Student: The target is cytochrome b-c1 complex subunit 6 from Rhabditida, possibly just one domain of it: MSSHKEEPLEADVDQLTQYRERCADHVTEFKSILDECNDRVNSRSNTEETCHQEMADYVHHLDHCAMPKAFASLK

The starting design is an antibody Fv: VH: EVQLVQSGAEVKKPGSSVKVSCKASGYTLSTLFMHWVRQAPGQSLEWIGYIYPDFNALDYNQKFKNRATLTVDNPTNTAYMELSSLRSEDTAFYYCVNTAGFEYYWGQGTLVTVSS VL: DIQLTQSPSTLSASVGDRVTITCRASESLYKFDENYLTWFQQKPGKAPKLLMYAASNLASGVPSRFSGSGSGTEFTLTISSLQPDDFATYYCQQDLVLSWSFGQGTKVEVK

This is the structural model for those sequences.
Amino acid sequence: MSSHKEEPLEADVDQLTQYRERCADHVTEFKSILDECNDRVNSRSNTEETCHQEMADYVHHLDHCAMPKAFASLK
Amino acid sequence: EVQLVQSGAEVKKPGSSVKVSCKASGYTLSTLFMHWVRQAPGQSLEWIGYIYPDFNALDYNQKFKNRATLTVDNPTNTAYMELSSLRSEDTAFYYCVNTAGFEYYWGQGTLVTVSS
Amino acid sequence: DIQLTQSPSTLSASVGDRVTITCRASESLYKFDENYLTWFQQKPGKAPKLLMYAASNLASGVPSRFSGSGSGTEFTLTISSLQPDDFATYYCQQDLVLSWSFGQGTKVEVK
Repeated sequence: MSSHKEEPLEADVDQLTQYRERCADHVTEFKSILDECNDRVNSRSNTEETCHQEMADYVHHLDHCAMPKAFASLK
Repeated sequence: EVQLVQSGAEVKKPGSSVKVSCKASGYTLSTLFMHWVRQAPGQSLEWIGYIYPDFNALDYNQKFKNRATLTVDNPTNTAYMELSSLRSEDTAFYYCVNTAGFEYYWGQGTLVTVSS
Repeated sequence: DIQLTQSPSTLSASVGDRVTITCRASESLYKFDENYLTWFQQKPGKAPKLLMYAASNLASGVPSRFSGSGSGTEFTLTISSLQPDDFATYYCQQDLVLSWSFGQGTKVEVK
């Protein structure tokens, strides 16, 4: 299942970010987990809790959607 | 093109530390996952941990959690793996591995020999 | 933790043989319409080389005699007609989670 090239990206914008944005709806479970974590952390004034792992988990699955465009874009 | 170039082989004494470098070309490390994997001679591959600098995310295999340290130096686009309190069983090839989705880019490996 | 078990550990074969290697995962690797199972080939003194991704997709530059199949917890790598270049060790790997797991490896050696 080789991916085909998608629509051209905007030349002056970080291309990895653009591909990740196009794939966001594909990985809704992890998006929801991240959003819930952000809501929880942002609702508290003194917490050491972060959402770093939730962000990493989300991007990990997001990049499976965005490959192979992701590596071509990182130059 | 994406390239990962690791530092050269090292010979270490038990109880010391080693710091292996992995310099990336063709992209910026801070926006990708950098994993570290090792392989003792004649053995299987063993995951050490990952780092994702932009999210300040990292995790370690429980086996290495108190001895391994993963860092990235953004100005030099170089990742580092430091392993402390070395033992003879830490003798292995150490690999940095960049990933995004299904793409895997391996460094050439760094042999670390720990001689008693 | 996700454990991967390969079988066999060692396989003796001749050029031209059909070779089948199995990888079993302790939990399903299927998510978001993909299997998070990767195959690597490794020759002595070299870094692993990507062979198959998402269980069944051939990596760039890999000969078509290699194929992958399976879903969920059971996966198979097949070499339809073994060539001299294929004597190597093969590893399965999961990346369903960021804490990777590898199978113990299958060494394919000359009969």

How does it sit?

Tutor: It lies against a mostly helical surface. Every structure and binding outcome here is computed rather than measured. Numbering is sequential along each chain, with binder residues marked VH or VL and target residues unmarked.

VH F33, VH Y50 and VH F55 cover the patch formed by M55, A56 and V59, while VH F102 and VH E103 reach M67. VL Y36 and VL D95 engage the histidines H60, H61 and H64. VL F32 rests against H26, V27, F30 and H61, and VL K31 forms a salt bridge with E29.

Student: Is it true that VH T31→S + VH E103→S + VL L96→W would leave binding unaffected?

Tutor: No, predicted binding drops. VL W96 keeps the backbone hydrogen bond to H61 and adds packing on F30 and H61, but the pose shifts. VL K31 loses its salt bridge, and VL F32 loses its hold on H26 and V27. VH S103 no longer reaches M67, and VH position 31 has no steady contact either way. The bulky tryptophan may displace its neighbours, though this mutant cannot separate the three substitutions.

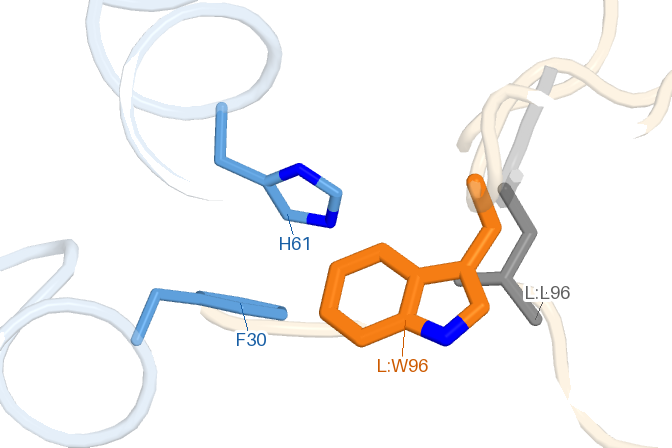
VL L96→W beside target F30 and H61, with the old side chain gray, the new one orange and target residues blue. These views use one predicted model apiece and draw its polar contacts as dashes; the text goes by what most predictions agree on, which may be fewer bonds.

Student: How would VH Y105→V change engagement with the target?

Tutor: Predicted engagement is about the same. Neither side chain makes steady contact with the target, which probably explains why the ring is dispensable. The starting design remains the baseline.

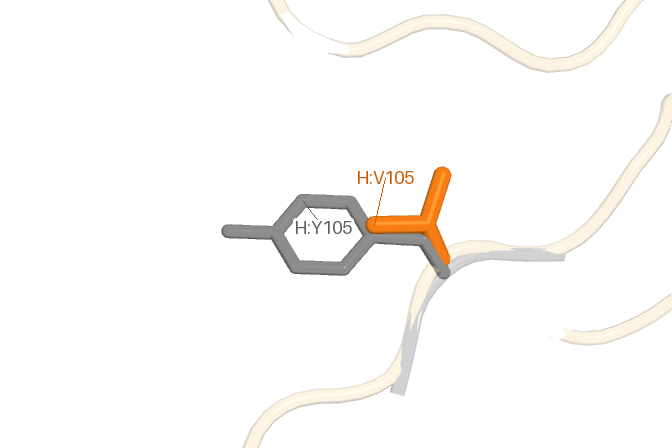
VH Y105→V, with the old binder laid onto the new pose and no target residue near enough to draw.

Student: Is VL Y36→E worth it?

Tutor: Probably not; binding is predicted to fall. The tyrosine hydrogen-bonds to H61 and packs against H61 and H64. Glutamate is shorter, charged and has no ring to lay against histidines. The mutant cannot be placed reliably, so that explanation rests on the old contacts alone.

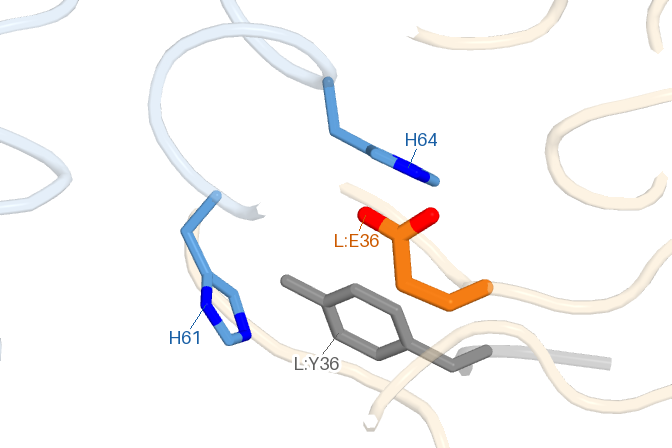
VL Y36→E with target H61 and H64.

Student: Would VL D95→K leave binding as it is?

Tutor: No, predicted binding drops sharply. The aspartate sits against H60, with a backbone hydrogen bond there and another hydrogen bond to H64. Lysine reverses the charge, adds length and cannot accept a hydrogen bond through its side chain. That plausibly suits the histidines poorly, but no trustworthy pose emerges to show it.

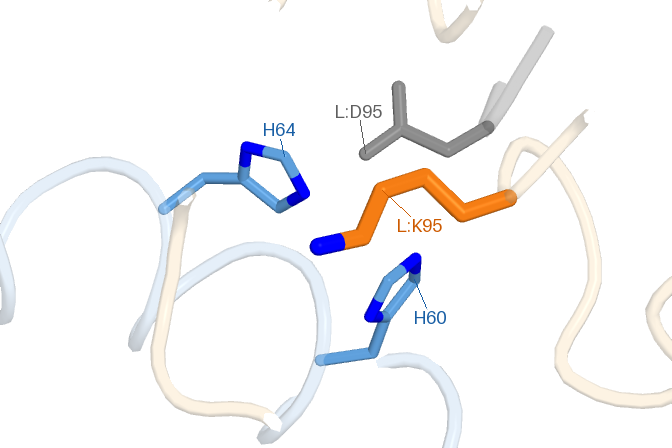
VL D95→K with target H60 and H64.

Student: What does VH N56→D do to engagement?

Tutor: It leaves predicted engagement essentially unchanged. Both residues pack against H52 and make a backbone hydrogen bond with it. Their shapes are nearly identical, and the added charge seems to matter little. The baseline keeps asparagine.

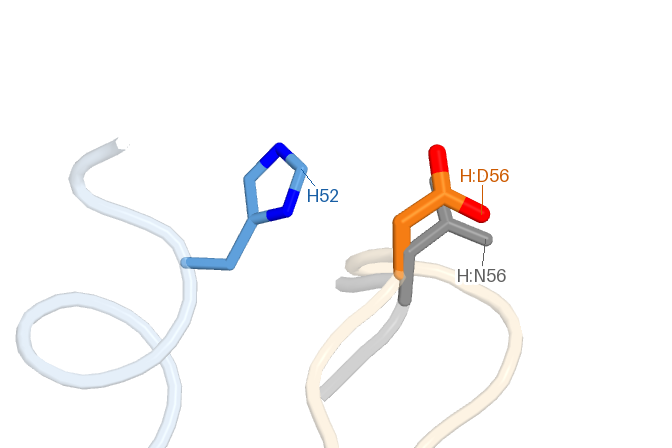
VH N56→D next to target H52.

Student: I'm thinking about VH E103→L. Is it worthwhile?

Tutor: Probably, yes. A gain in binding is predicted, and this becomes the baseline. Both side chains lie against M67, so the difference is likely chemical: leucine offers methionine a nonpolar surface, whereas glutamate brings a charge that prefers water. The earlier serine was apparently too short to keep that contact.

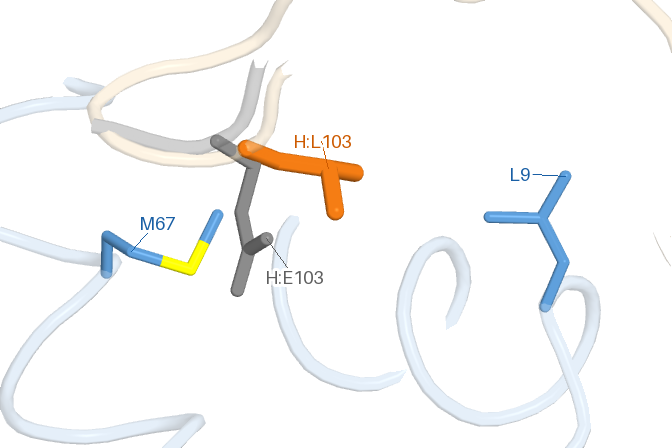
VH E103→L with target L9 and M67, the old binder laid onto the new pose.

Student: Is binding unaffected by VH L58→T + VH G101→S + VL Y36→F?

Tutor: Essentially, yes, in the prediction, so none is carried forward. VH positions 58 and 101 previously only grazed the target. Now VH T58 makes a backbone hydrogen bond with Q53, VH S101 packs on M67, and VH D59 also meets Q53. Against that, VL F36 keeps its packing but loses the hydrogen bond to H61. The bonds from VH Y50 to Q53 and VL F32 to H26 also go, as does the packing of VH N56 on H52. Gains and losses may cancel.

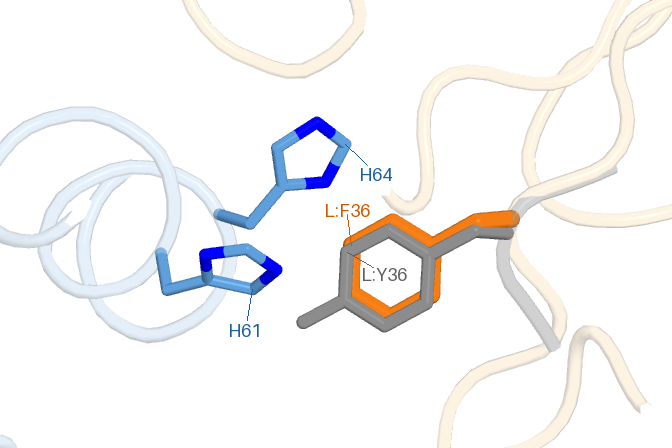
VL Y36→F, one of this mutant's substitutions, with target H61 and H64.

Student: How would VL Y36→F alone change engagement?

Tutor: It weakens predicted engagement. The ring still lies against H61 and H64, but without the hydroxyl it cannot hydrogen-bond to H61, and VL F32 slips off E29. Together with the glutamate result, this suggests that the position benefits from both ring and hydroxyl.

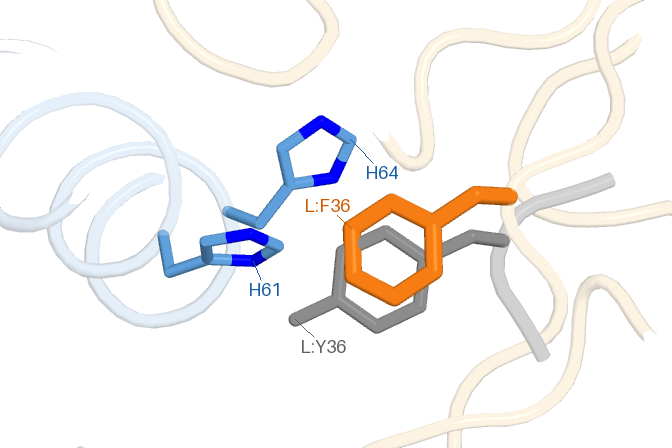
VL Y36→F on its own, with target H61 and H64.

Student: Is VH G101→S + VL K31→L + VL Y36→F worth making?

Tutor: Not for binding; no change is expected, and the baseline stays. VH S101 packs on M67 and hydrogen-bonds to the backbone of D63, while VH A100 gains M67 and VH L103 gains F71. VL L31 trades the E29 salt bridge for packing on F30. The bond to H61 goes again, along with contacts from VH F33 to V59, VH Y50 to Q53 and VL F32 to E29. The other two substitutions seem to offset the missing hydroxyl. Both mutants that do so contain VH S101, which is suggestive without isolating it.

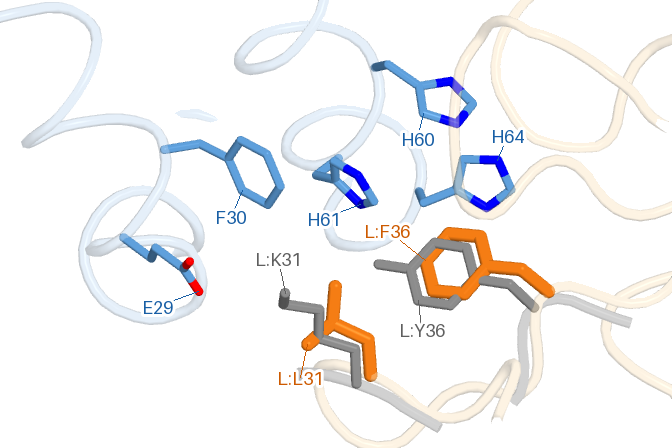
VL Y36→F and VL K31→L with target E29, F30, H60, H61 and H64.

Student: Is it true that VH T31→S + VH L32→F + VL Y36→F would make no difference?

Tutor: No, binding is predicted to drop. VH S31 only brushes R20, as the threonine did. VH F32 just reaches L16, where the leucine had no steady partner, and VH Y52 gains packing on V59. These additions evidently do not make up for the same losses at H61 and E29 seen with VL Y36→F alone.

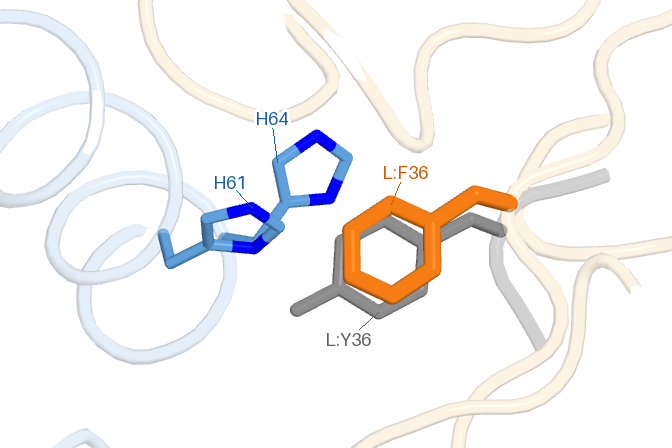
VL Y36→F in this triple mutant, with target H61 and H64.

Student: How would engagement respond to VH F33→L + VH Y50→R + VH G101→H?

Tutor: It is predicted to weaken greatly, and the pose becomes too uncertain to read. In the baseline, VH F33 spans A56, V59 and H60, while VH Y50 packs on A56 and hydrogen-bonds to Q53. The mutant removes both rings, introduces a charge near a nonpolar patch and adds bulk where glycine skims D63 and H64. Any of these could be responsible.

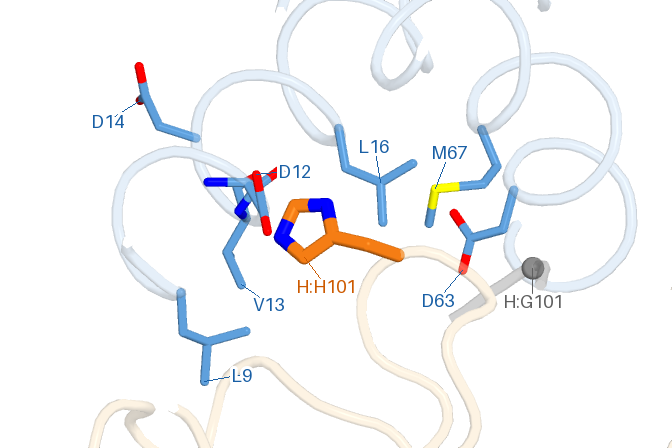
VH G101→H, the mutant laid onto the earlier pose, with target L9, D12, V13, D14, L16, D63 and M67.

Student: What about VH T31→Y + VH G101→S + VL D33→G? Worth it?

Tutor: Probably, yes. Predicted binding rises, and all three join the baseline. VH Y31 packs on V13, where threonine only brushed R20, and VH S101 again settles against M67. VL G33 gives up a marginal contact with H26. VH F55 gains packing on A56, although VH Y50 loses its bond to Q53, VH N56 its packing on H52 and VL F32 its contact with E29. Broader nonpolar contact may explain the gain, but no single substitution can take the credit.

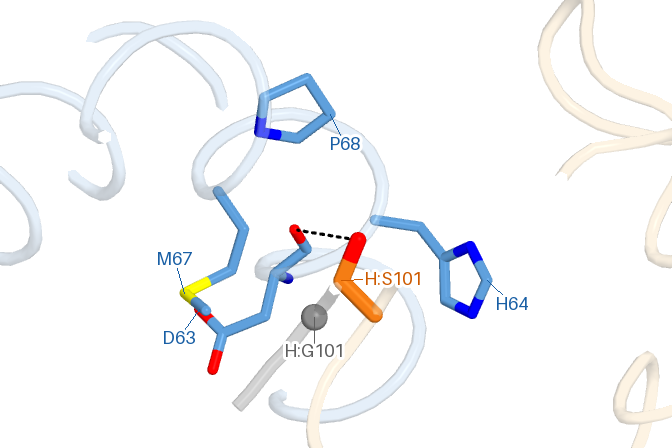
VH G101→S with target D63, H64, M67 and P68.

Student: Would VH G26→Y + VH S101→G + VL F32→S leave binding unaffected?

Tutor: No, a large drop is predicted. VL F32 packs against V27, F30 and H61, whereas serine merely grazes H26. VH G101 makes only glancing contacts, and VH F102 moves from M67 and F71 to H64. VH position 26 swaps a faint touch on L9 for one on E10, and VH Y50 regains its bond to Q53. Losing packing at two separate patches is the likely cause, though their shares are unknown.

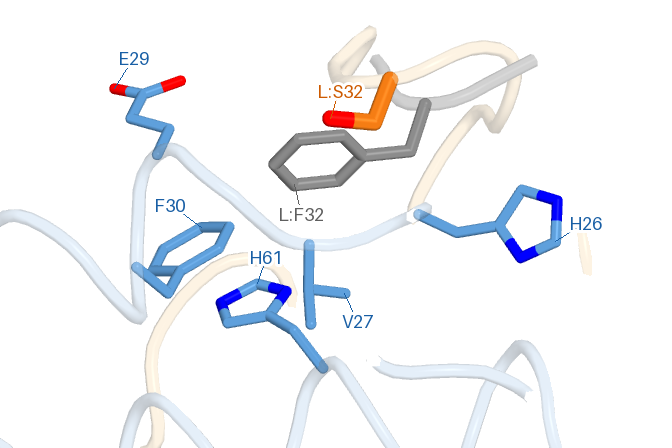
VL F32→S with target H26, V27, E29, F30 and H61.

Student: How would VH F55→W change engagement?

Tutor: Predicted engagement holds about level, so the baseline keeps phenylalanine. Tryptophan retains the backbone hydrogen bond to H52 and the packing on M55. It gains packing on H52 but leaves A56 and V59, and VH F33 also loses V59. The larger ring seems to redistribute contact without a net benefit.

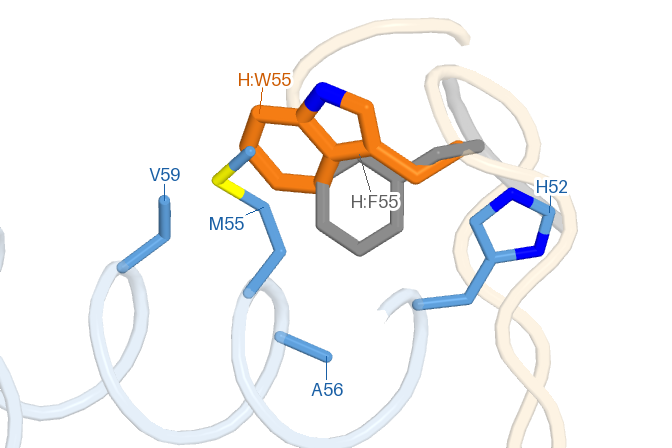
VH F55→W with target H52, M55, A56 and V59.

Student: Is VH F33→S + VL Y36→K + VL L96→F worth trying?

Tutor: Probably not; predicted binding falls steeply, and the binder adopts a different pose. VH S33 loses the packing on A56, V59 and H60. VL K36 hydrogen-bonds to H60 instead of engaging H61 and H64. VL F96 loses the backbone bond to H61 and only skims Q53 and A56. Removing a central ring from each chain may undo the original fit, but the effects cannot be separated.

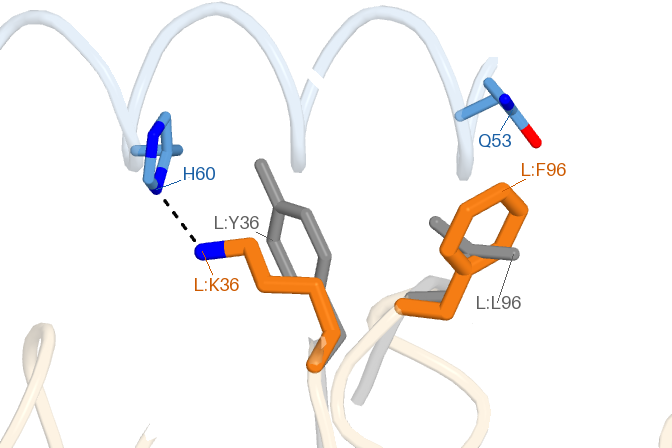
VL Y36→K and VL L96→F with target Q53 and H60, the old binder laid onto the new pose.

Student: Which design comes out best overall?

Tutor: The one carrying VH T31→Y + VH G101→S + VH E103→L + VL D33→G. It is predicted to bind far better than the start, with moderate confidence in the modelled interface.

Its sequence is: VH: EVQLVQSGAEVKKPGSSVKVSCKASGYTLSYLFMHWVRQAPGQSLEWIGYIYPDFNALDYNQKFKNRATLTVDNPTNTAYMELSSLRSEDTAFYYCVNTASFLYYWGQGTLVTVSS VL: DIQLTQSPSTLSASVGDRVTITCRASESLYKFGENYLTWFQQKPGKAPKLLMYAASNLASGVPSRFSGSGSGTEFTLTISSLQPDDFATYYCQQDLVLSWSFGQGTKVEVK

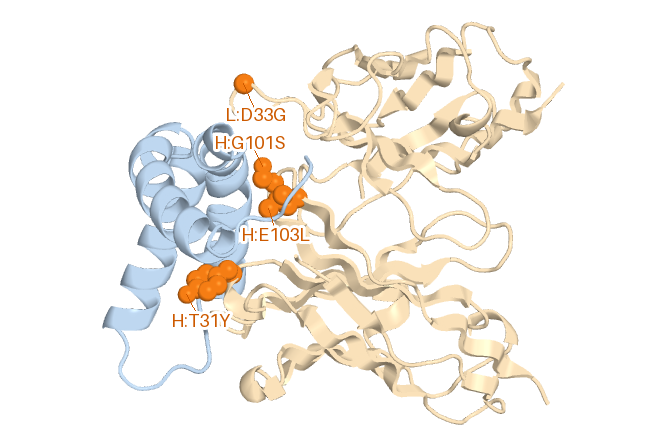
The whole final complex, with the target pale blue, the binder pale orange and side chains that differ from the start as orange spheres.

Student: So what does this target want from a binder?

Tutor: The predictions favor precise polar contacts at the histidines, flanked by nonpolar packing. For H60, H61 and H64, keep the ring and hydroxyl of VL Y36 and the short acidic side chain of VL D95. For M67, P68 and F71, they favor hydrophobic VH F102 and VH L103 beside a small VH S101.

Aromatics cover the other patches: VH F33, VH Y50 and VH F55 around A56, VL F32 at V27 and F30, and VH Y31 at V13. Support for most of these, and for VH S101, comes from contacts and combined substitutions.

VH N56→D, VH F55→W and VH Y105→V are tolerated without predicted gain. The predictions argue against lysine at VL 95, a charge at VL 36 or glutamate at VH 103. They also disfavor the combinations that strip the central rings or enlarge VL L96.